Designing a minibinder against a Bacillota flavin reductase-like protein

This site on the flavin reductase-like domain-containing protein from Bacillota poses a mixed chemical problem. A tryptophan and a few aliphatic side chains lie among glycines, serines and many charged groups, so a binder has to cover nonpolar surface while compensating polar atoms for the water they lose.

Target sequence: MAFKEIEIKDLNMNPFTLIGNEWLLITAGNENKFNTMTASWGSLGVFWGKNSATIYVRQSRYTKEFIDSNDTFTLSFFSEDYKKALGICGSLSGRDVNKVEKANLTPVFDEISPYFKEAKMTMICKKMYHTDIELANFDEPKFNETMYPDKDYHTIYIAEILKVLVKE

Starting binder, 74 residues: QPRPPTPAERLEQWDFLFQLYQGDFSDTGPGHSPRLAELFLRVLDEFDRGEIDLEEAKARLDEIKAEREEERRR

Computed backbone of the complex, before any changes:
């Protein structure tokens, strides 16, 4: 099954259900070494005049090492048939297991960052900016208490969407 | 007694359970417990297959969460 590039303005989707209900894989690295993680948080929009994606990655996540050491990453979206595969990728660490193999996902390396054959859509993203969530900046203190009891704060990455691939 | 959920309703409940507990079992650095993460996935699998209902799944996930909290104190 082949992918085709589409214009982002031709997307017909609801980002709240696409991200919050269907989830995504954030993948970074290359053919020699890569890692992926499941995300159910993020946003799609326009920032600095660029079509952009925002992702949130805890500082402890193995995939963060790959995101930080590469200029680009991919966001891969799946049908609900792959929810259990995304459960595996979100629960297990690539430090401990080959979670891509365990999830029965097929990596593809024909773009500047890896993605997956089983994805229905993939966004190729280039980092523009990042910042850490910091204790001093919580306007609502309860989120620090509920989301960060171990002080494992997220890094926020804002990235330009360079290309959108959809499965034909 | 309510009717058993349809496959679609069960997937929604699976998703609800996963999101409710993923913060406890997510892929975190040195404190991550692969054993407890596998137990988490197993409970979700049993729920998806209808071997346990939603209330039993939550009870078992709460037990695994308590065990994770204890492991992290060590």
């Amino acid at each position: 099954m082949a992918f085709k590039e589409i214009e982002i303005k031709d997307l017909n989707m609801n980002p709240f259900t696409l991200i919050g209900n269907e989830w995504l894989l954030i993948t970074a690295g290359n053919e020699n070494k890569f890692n992926t993680m499941t995300a159910s948080w993020g946003s799609l929009g326009v920032f600095w005049g660029k079509n952009s994606a925002t992702i949130y990655v805890r500082q402890s996540r193995y995939t963060k090492e790959f995101i930080d050491s590469n200029d680009t990453f991919t966001l891969s979206f799946f049908s609900e048939d792959y929810k259990k595969a995304l459960g595996i990728c979100g629960s297990l660490s690539g430090r401990d297991v080959n979670k891509v193999e365990k999830a029965n996902l097929t990596p593809v390396f024909d773009e500047i960052s890896p993605y997956f054959k089983e994805a229905k859509m993939t966004m190729i993203c280039k980092k523009m900016y990042h910042t850490d969530i910091e204790l001093a900046n919580f306007d609502e203190p309860k989120f620090n208490e509920t989301m960060y009891p171990d002080k494992d704060y997220h890094t926020i990455y804002i990235a330009e969407i360079l290309k959108v691939l959809v499965k034909e | 007694q309510p009717r058993p959920p349809t496959p679609a309703e069960r997937l929604e409940q699976w998703d609800f359970l996963f999101q409710l507990y993923q913060g406890d079992f997510s892929d975190t650095g040195p404190g991550h417990s692969p054993r407890l993460a596998e137990l988490f996935l197993r409970v979700l699998d049993e729920f998806d297959r209808g071997e346990i209902d939603l209330e039993e799944a939550k009870a078992r996930l709460d037990e695994i969460k308590a065990e994770r909290e204890e492991e992290r104190r060590r």

All structures and outcomes here come from computational prediction, and none has been measured at the bench. Each mutant is made from the best design so far, called the template, and compared with it. Target residues are labelled as such; all others belong to the binder.

1. Phe18→Met and Phe40→Tyr alter a helix 1 ring lying against target Trp23 and Gly87 and a helix 2 ring touching target Ser91. With the template as the baseline, the pair sharply lowers predicted affinity. No reliable binding pose emerges. Losing aromatic packing at position 18 is a plausible cause, but either change could be responsible.

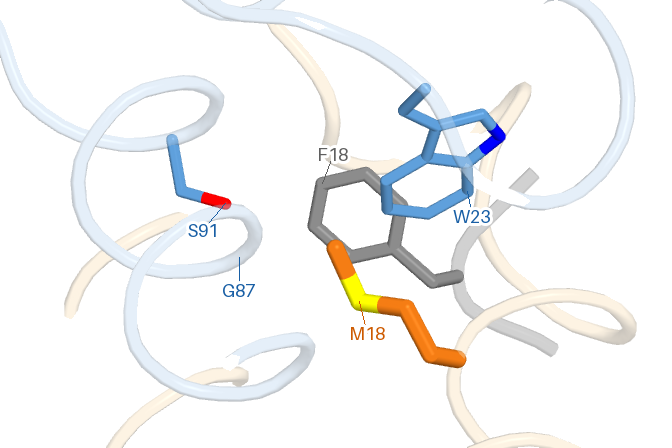
Phe18→Met near target Trp23, Gly87 and Ser91, with the old side chain gray, the new one orange and target residues blue. Throughout, dashed lines are the polar contacts of just the one model drawn; the description keeps to bonds found in a majority of the models.

2. Gly29→Arg changes a loop residue whose backbone hydrogen-bonds to target Ser60, and Arg72→Phe replaces the helix 3 partner of target Asp150. One would expect this mutant to bind about as tightly as the template, which stays. Neither new residue holds a steady contact, so the old ones seem dispensable, or are offset as Thr28 and Pro30 settle against the target.

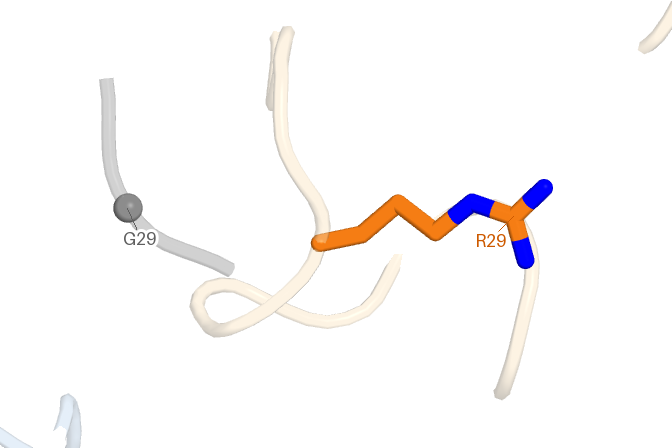
Gly29→Arg, with the old binder overlaid on the new pose and no target residue close enough to draw.

3. Asp27→Glu and His32→Tyr both fall in the loop. Asp27 pairs with target Lys99 and contacts target Arg61, Gly90, Leu92 and Ser93, while His32 only grazes the surface. The changes are expected to raise affinity greatly, and both enter the template. Glu27 forms salt bridges with target Arg61 and Arg95 and hydrogen-bonds to target Ser93 and the backbone of target Tyr62 and Ser91. Tyr32 rests on target Leu92 and Ser93, bonding to the latter's backbone. Extra reach probably helps at both positions, though their shares cannot be separated.

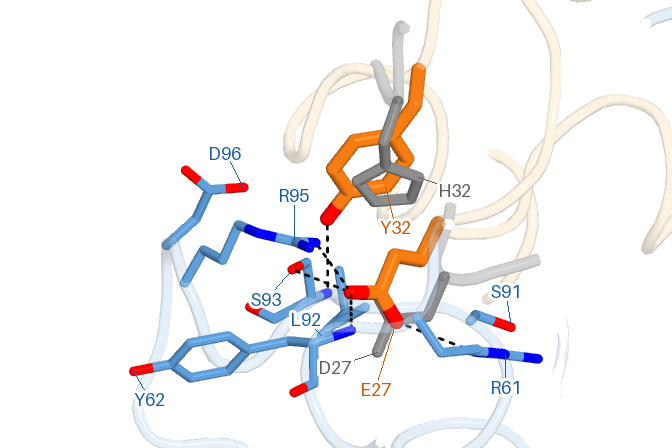
Asp27→Glu and His32→Tyr among target Arg61, Tyr62, Leu92, Ser93 and Arg95.

4. Phe18→Ile replaces the ring against target Trp23, Gly87 and Gly90, and Thr28→Glu changes a loop residue touching target Arg58 and Arg61. According to the prediction, this mutant binds far worse than the template. It cannot be placed with confidence. A branched isoleucine may be a poor substitute for a flat ring, although the glutamate could also disturb the loop.

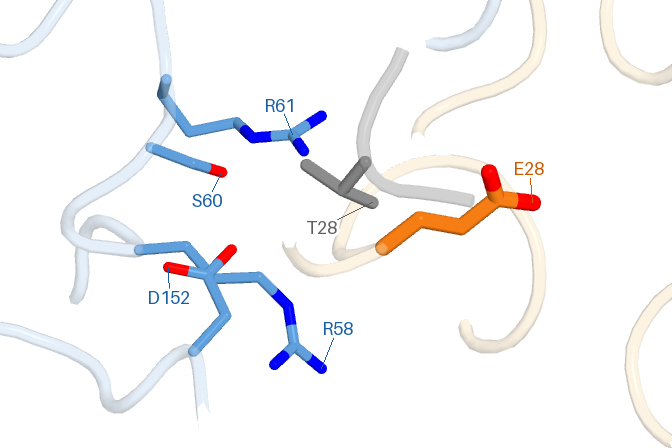
Thr28→Glu beside target Arg58, Ser60, Arg61 and Asp152.

5. Leu41→Tyr changes a helix 2 residue nestled against target Gly87, Ile88, Ser91 and Leu92. Predicted affinity is severely compromised. There is no dependable pose to inspect, but the likely reading is that a long, polar-tipped ring does not fit where leucine does.

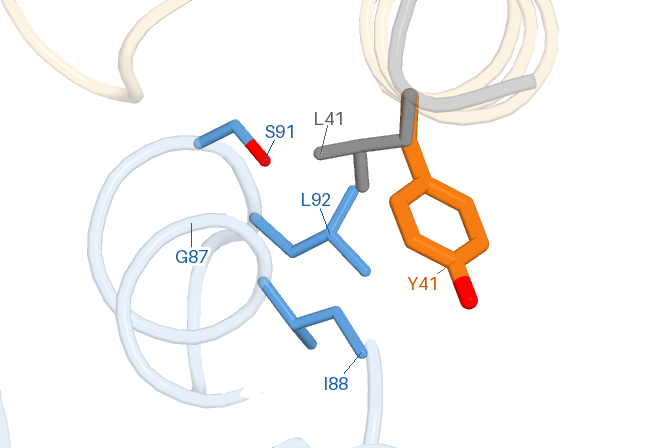
Leu41→Tyr beside target Gly87, Ile88, Ser91 and Leu92.

6. Trp14→Pro replaces a helix 1 indole that leans on target Trp23 and Lys83. The mutant should bind much less avidly than the template, the model predicts. Pro14 makes no lasting contact, and Leu11 lets go of target Glu80 and Lys83. Proline removes a broad packing surface and, lacking an amide hydrogen, probably distorts the helix too.

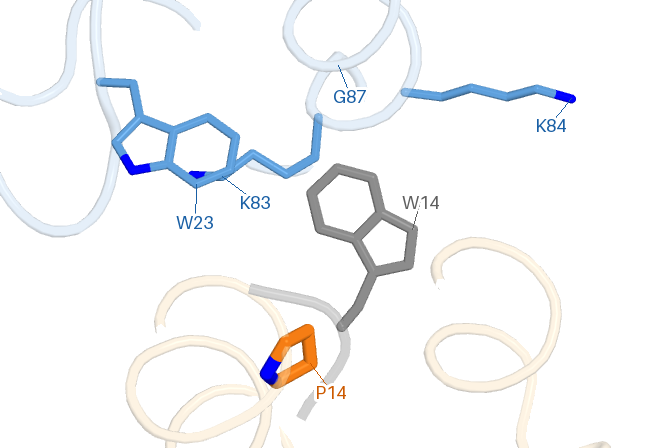
Trp14→Pro near target Trp23, Lys83, Lys84 and Gly87.

7. Glu27→Asp shortens the acid bridging target Arg61 and Arg95, and Phe40→Val trims a ring that now only brushes target Ser91. Against the template, predicted affinity falls steeply. Asp27 pairs with target Arg61 and Lys99 but misses target Arg95, Tyr62 and Ser93. The shorter reach is a likely cause, though Val40 may contribute.

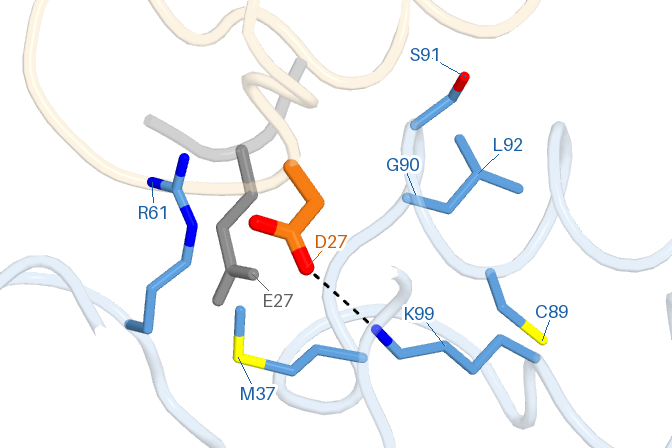
Glu27→Asp near target Arg61, Ser91, Leu92 and Lys99.

8. Phe18→Tyr adds a hydroxyl to the ring touching target Trp23, Gly87 and Gly90. One would expect tighter binding than the template's, and the change is carried forward. Tyr18 still lies against target Trp23 and Gly87, and now hydrogen-bonds to that glycine's backbone and to target Ser91. The gain probably comes from adding polar partners while preserving aromatic packing.

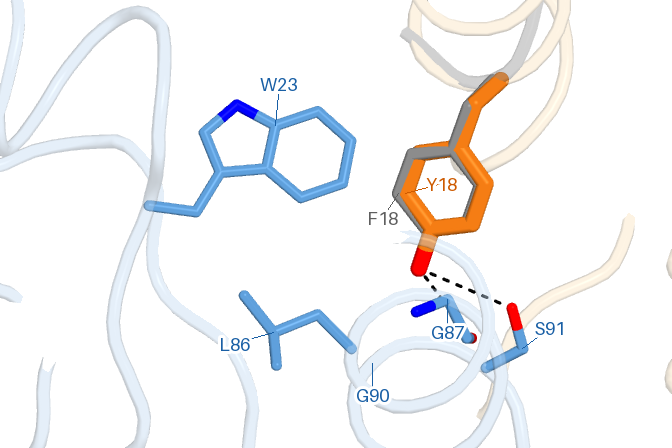
Phe18→Tyr among target Trp23, Gly87, Gly90 and Ser91.

9. Glu27→Asp and Tyr32→His restore the starting loop, replacing the partner of target Arg61 and Arg95 and the ring on target Ser93. Together they are expected to lower affinity greatly. Asp27 keeps a backbone hydrogen bond to target Ser91 but has no salt bridge and sits near the like-charged target Asp96, while His32 has no steady contact. Lost bonds and repulsion plausibly both count.

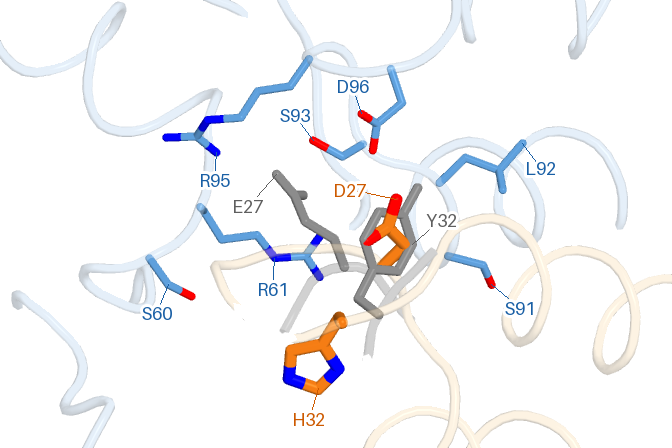
Glu27→Asp and Tyr32→His near target Arg61, Ser93, Arg95 and Asp96.

10. Tyr32→Phe takes the hydroxyl off a residue bonded to the backbone of target Ser93, and Ala37→Val enlarges a helix 2 residue touching target Leu92. The prediction has this mutant binding far worse than the template. No trustworthy pose results, so a missing hydrogen bond, crowding by valine, or both could explain it.

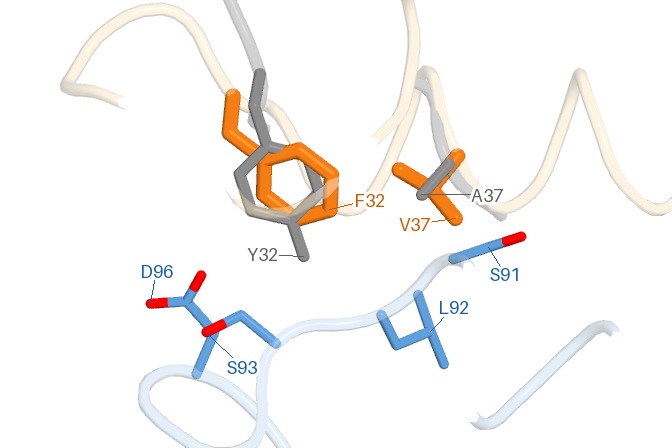
Tyr32→Phe and Ala37→Val beside target Ser91, Leu92, Ser93 and Asp96.

11. Gln22→Asn shortens a helix 1 amide that scarcely reaches target Arg61 and Gly90, and Thr28→Ser removes a methyl beside target Arg58 and Arg61. Predicted affinity is essentially unaltered, and the template stays. Asn22 hydrogen-bonds to target Ser91 and the backbone of target Gly90, and Ser28 to target Ser60 and Arg61. These gains may be cancelled by the loss of Thr28's packing and of Asp45's salt bridge to target Lys84.

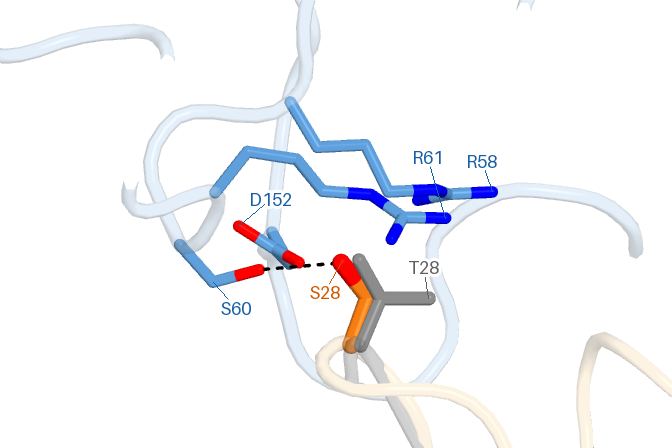
Thr28→Ser beside target Arg58, Ser60, Arg61 and Asp152.

12. Asp15→Ser replaces a helix 1 acid that touches target Trp23 and pairs with target Lys83, and Ala37→Lys replaces the methyl against target Leu92. By the model, the mutant should bind much less avidly than the template. Ser15 hardly makes contact, Lys37 bonds to the backbone of target Ser91, and Glu27 loses its links to target Ser91 and Arg95. The long lysine may be dislodging the loop, though this pair alone cannot show that.

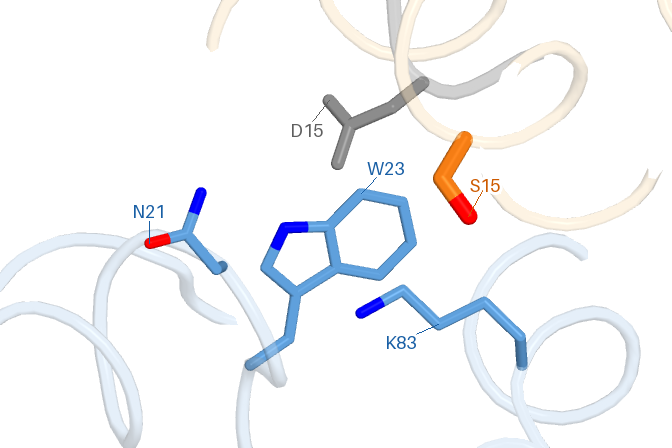
Asp15→Ser near target Asn21, Trp23 and Lys83.

13. Leu20→Lys changes a helix 1 residue with no steady target contact, and Gln22→Asn again shortens the amide skimming target Arg61 and Gly90. Relative to the template, the pair raises predicted affinity, and both are kept. Asn22 again bonds to target Gly90 and Ser91, while Lys20 stays unengaged. The same bonds brought no net gain in mutant 11, so keeping Thr28 or an indirect effect of Lys20 may matter. The contacts do not settle it.

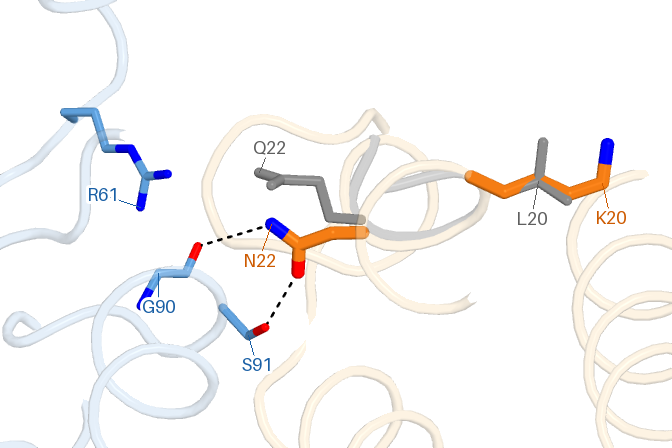
Gln22→Asn and Leu20→Lys, with target Arg61, Gly90 and Ser91.

14. Phe40→Gln swaps the ring at the fringe of target Ser91 for an amide. One would expect this mutant to bind more weakly than the template. Gln40 finds no steady partner, and loop contacts shift: Ser26, Glu27 and Thr28 each lose some, while Asp24 and Pro30 gain others. Direct contacts at position 40 do not explain the loss; perhaps the ring supports the binder's own shape.

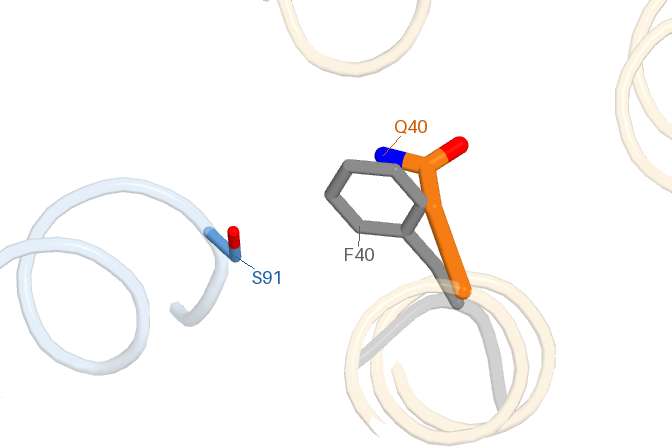
Phe40→Gln beside target Ser91.

15. Asp15→Ser and, in helix 2, Asp48→Ser remove the acids paired with target Lys83 and Lys84, respectively. The changes are expected to leave affinity about intact, and are not adopted. Ser15 still touches target Trp23, while Ser48 loses contact. These salt bridges probably add little, as is common when water competes for the charges, which points toward Lys37 as the trouble in mutant 12.

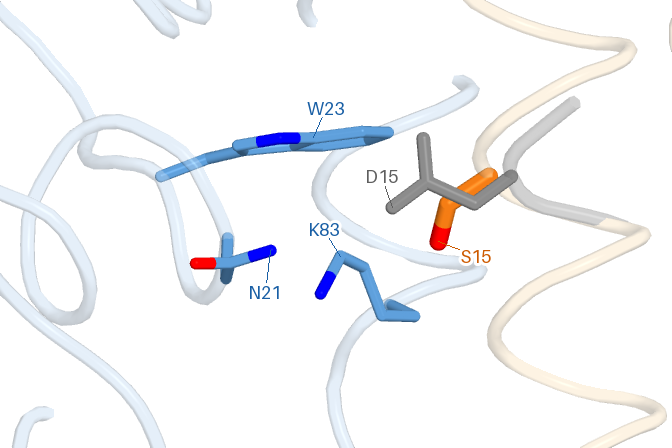
Asp15→Ser beside target Asn21, Trp23 and Lys83.

The best design overall is mutant 13, carrying Phe18→Tyr, Leu20→Lys, Gln22→Asn, Asp27→Glu and His32→Tyr. It is predicted to bind far better than the start, with a confidently modelled interface.

Final sequence: QPRPPTPAERLEQWDFLYQKYNGDFSETGPGYSPRLAELFLRVLDEFDRGEIDLEEAKARLDEIKAEREEERRR

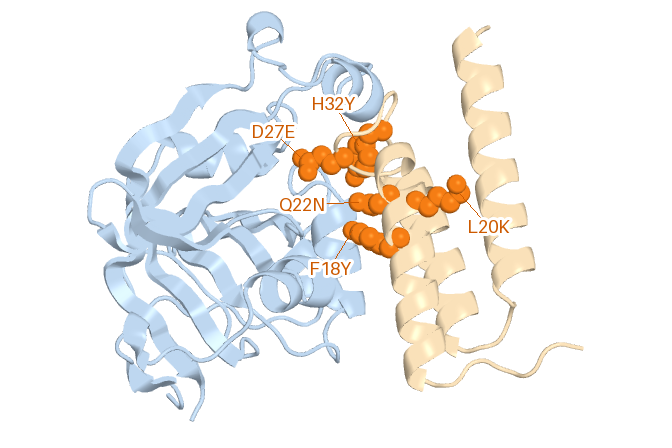
The whole final complex, with the target pale blue, the binder pale orange and side chains that differ from the start as orange spheres.

For this target, the predictions favor close packing edged with well-placed hydrogen bonds. Helix 1 does best with aromatics against target Trp23: tryptophan at 14, and tyrosine at 18, whose hydroxyl reaches target Gly87 and Ser91. Asn22 adds nearby bonds, though its benefit appears only alongside Lys20. In the loop, the favored pair is a glutamate at 27, long enough to span target Arg61 and Arg95, and a tyrosine at 32 against target Ser93. Helix 2 suits leucine at 41, phenylalanine at 40 and probably a small residue at 37.

The predictions argue against proline at 14, tyrosine at 41 and glutamine at 40. On the weaker evidence of paired changes, they also discourage removing the ring at 18, shortening the acid at 27, replacing Tyr32 or enlarging Ala37. The salt bridges from positions 15, 48 and 72 appear negotiable.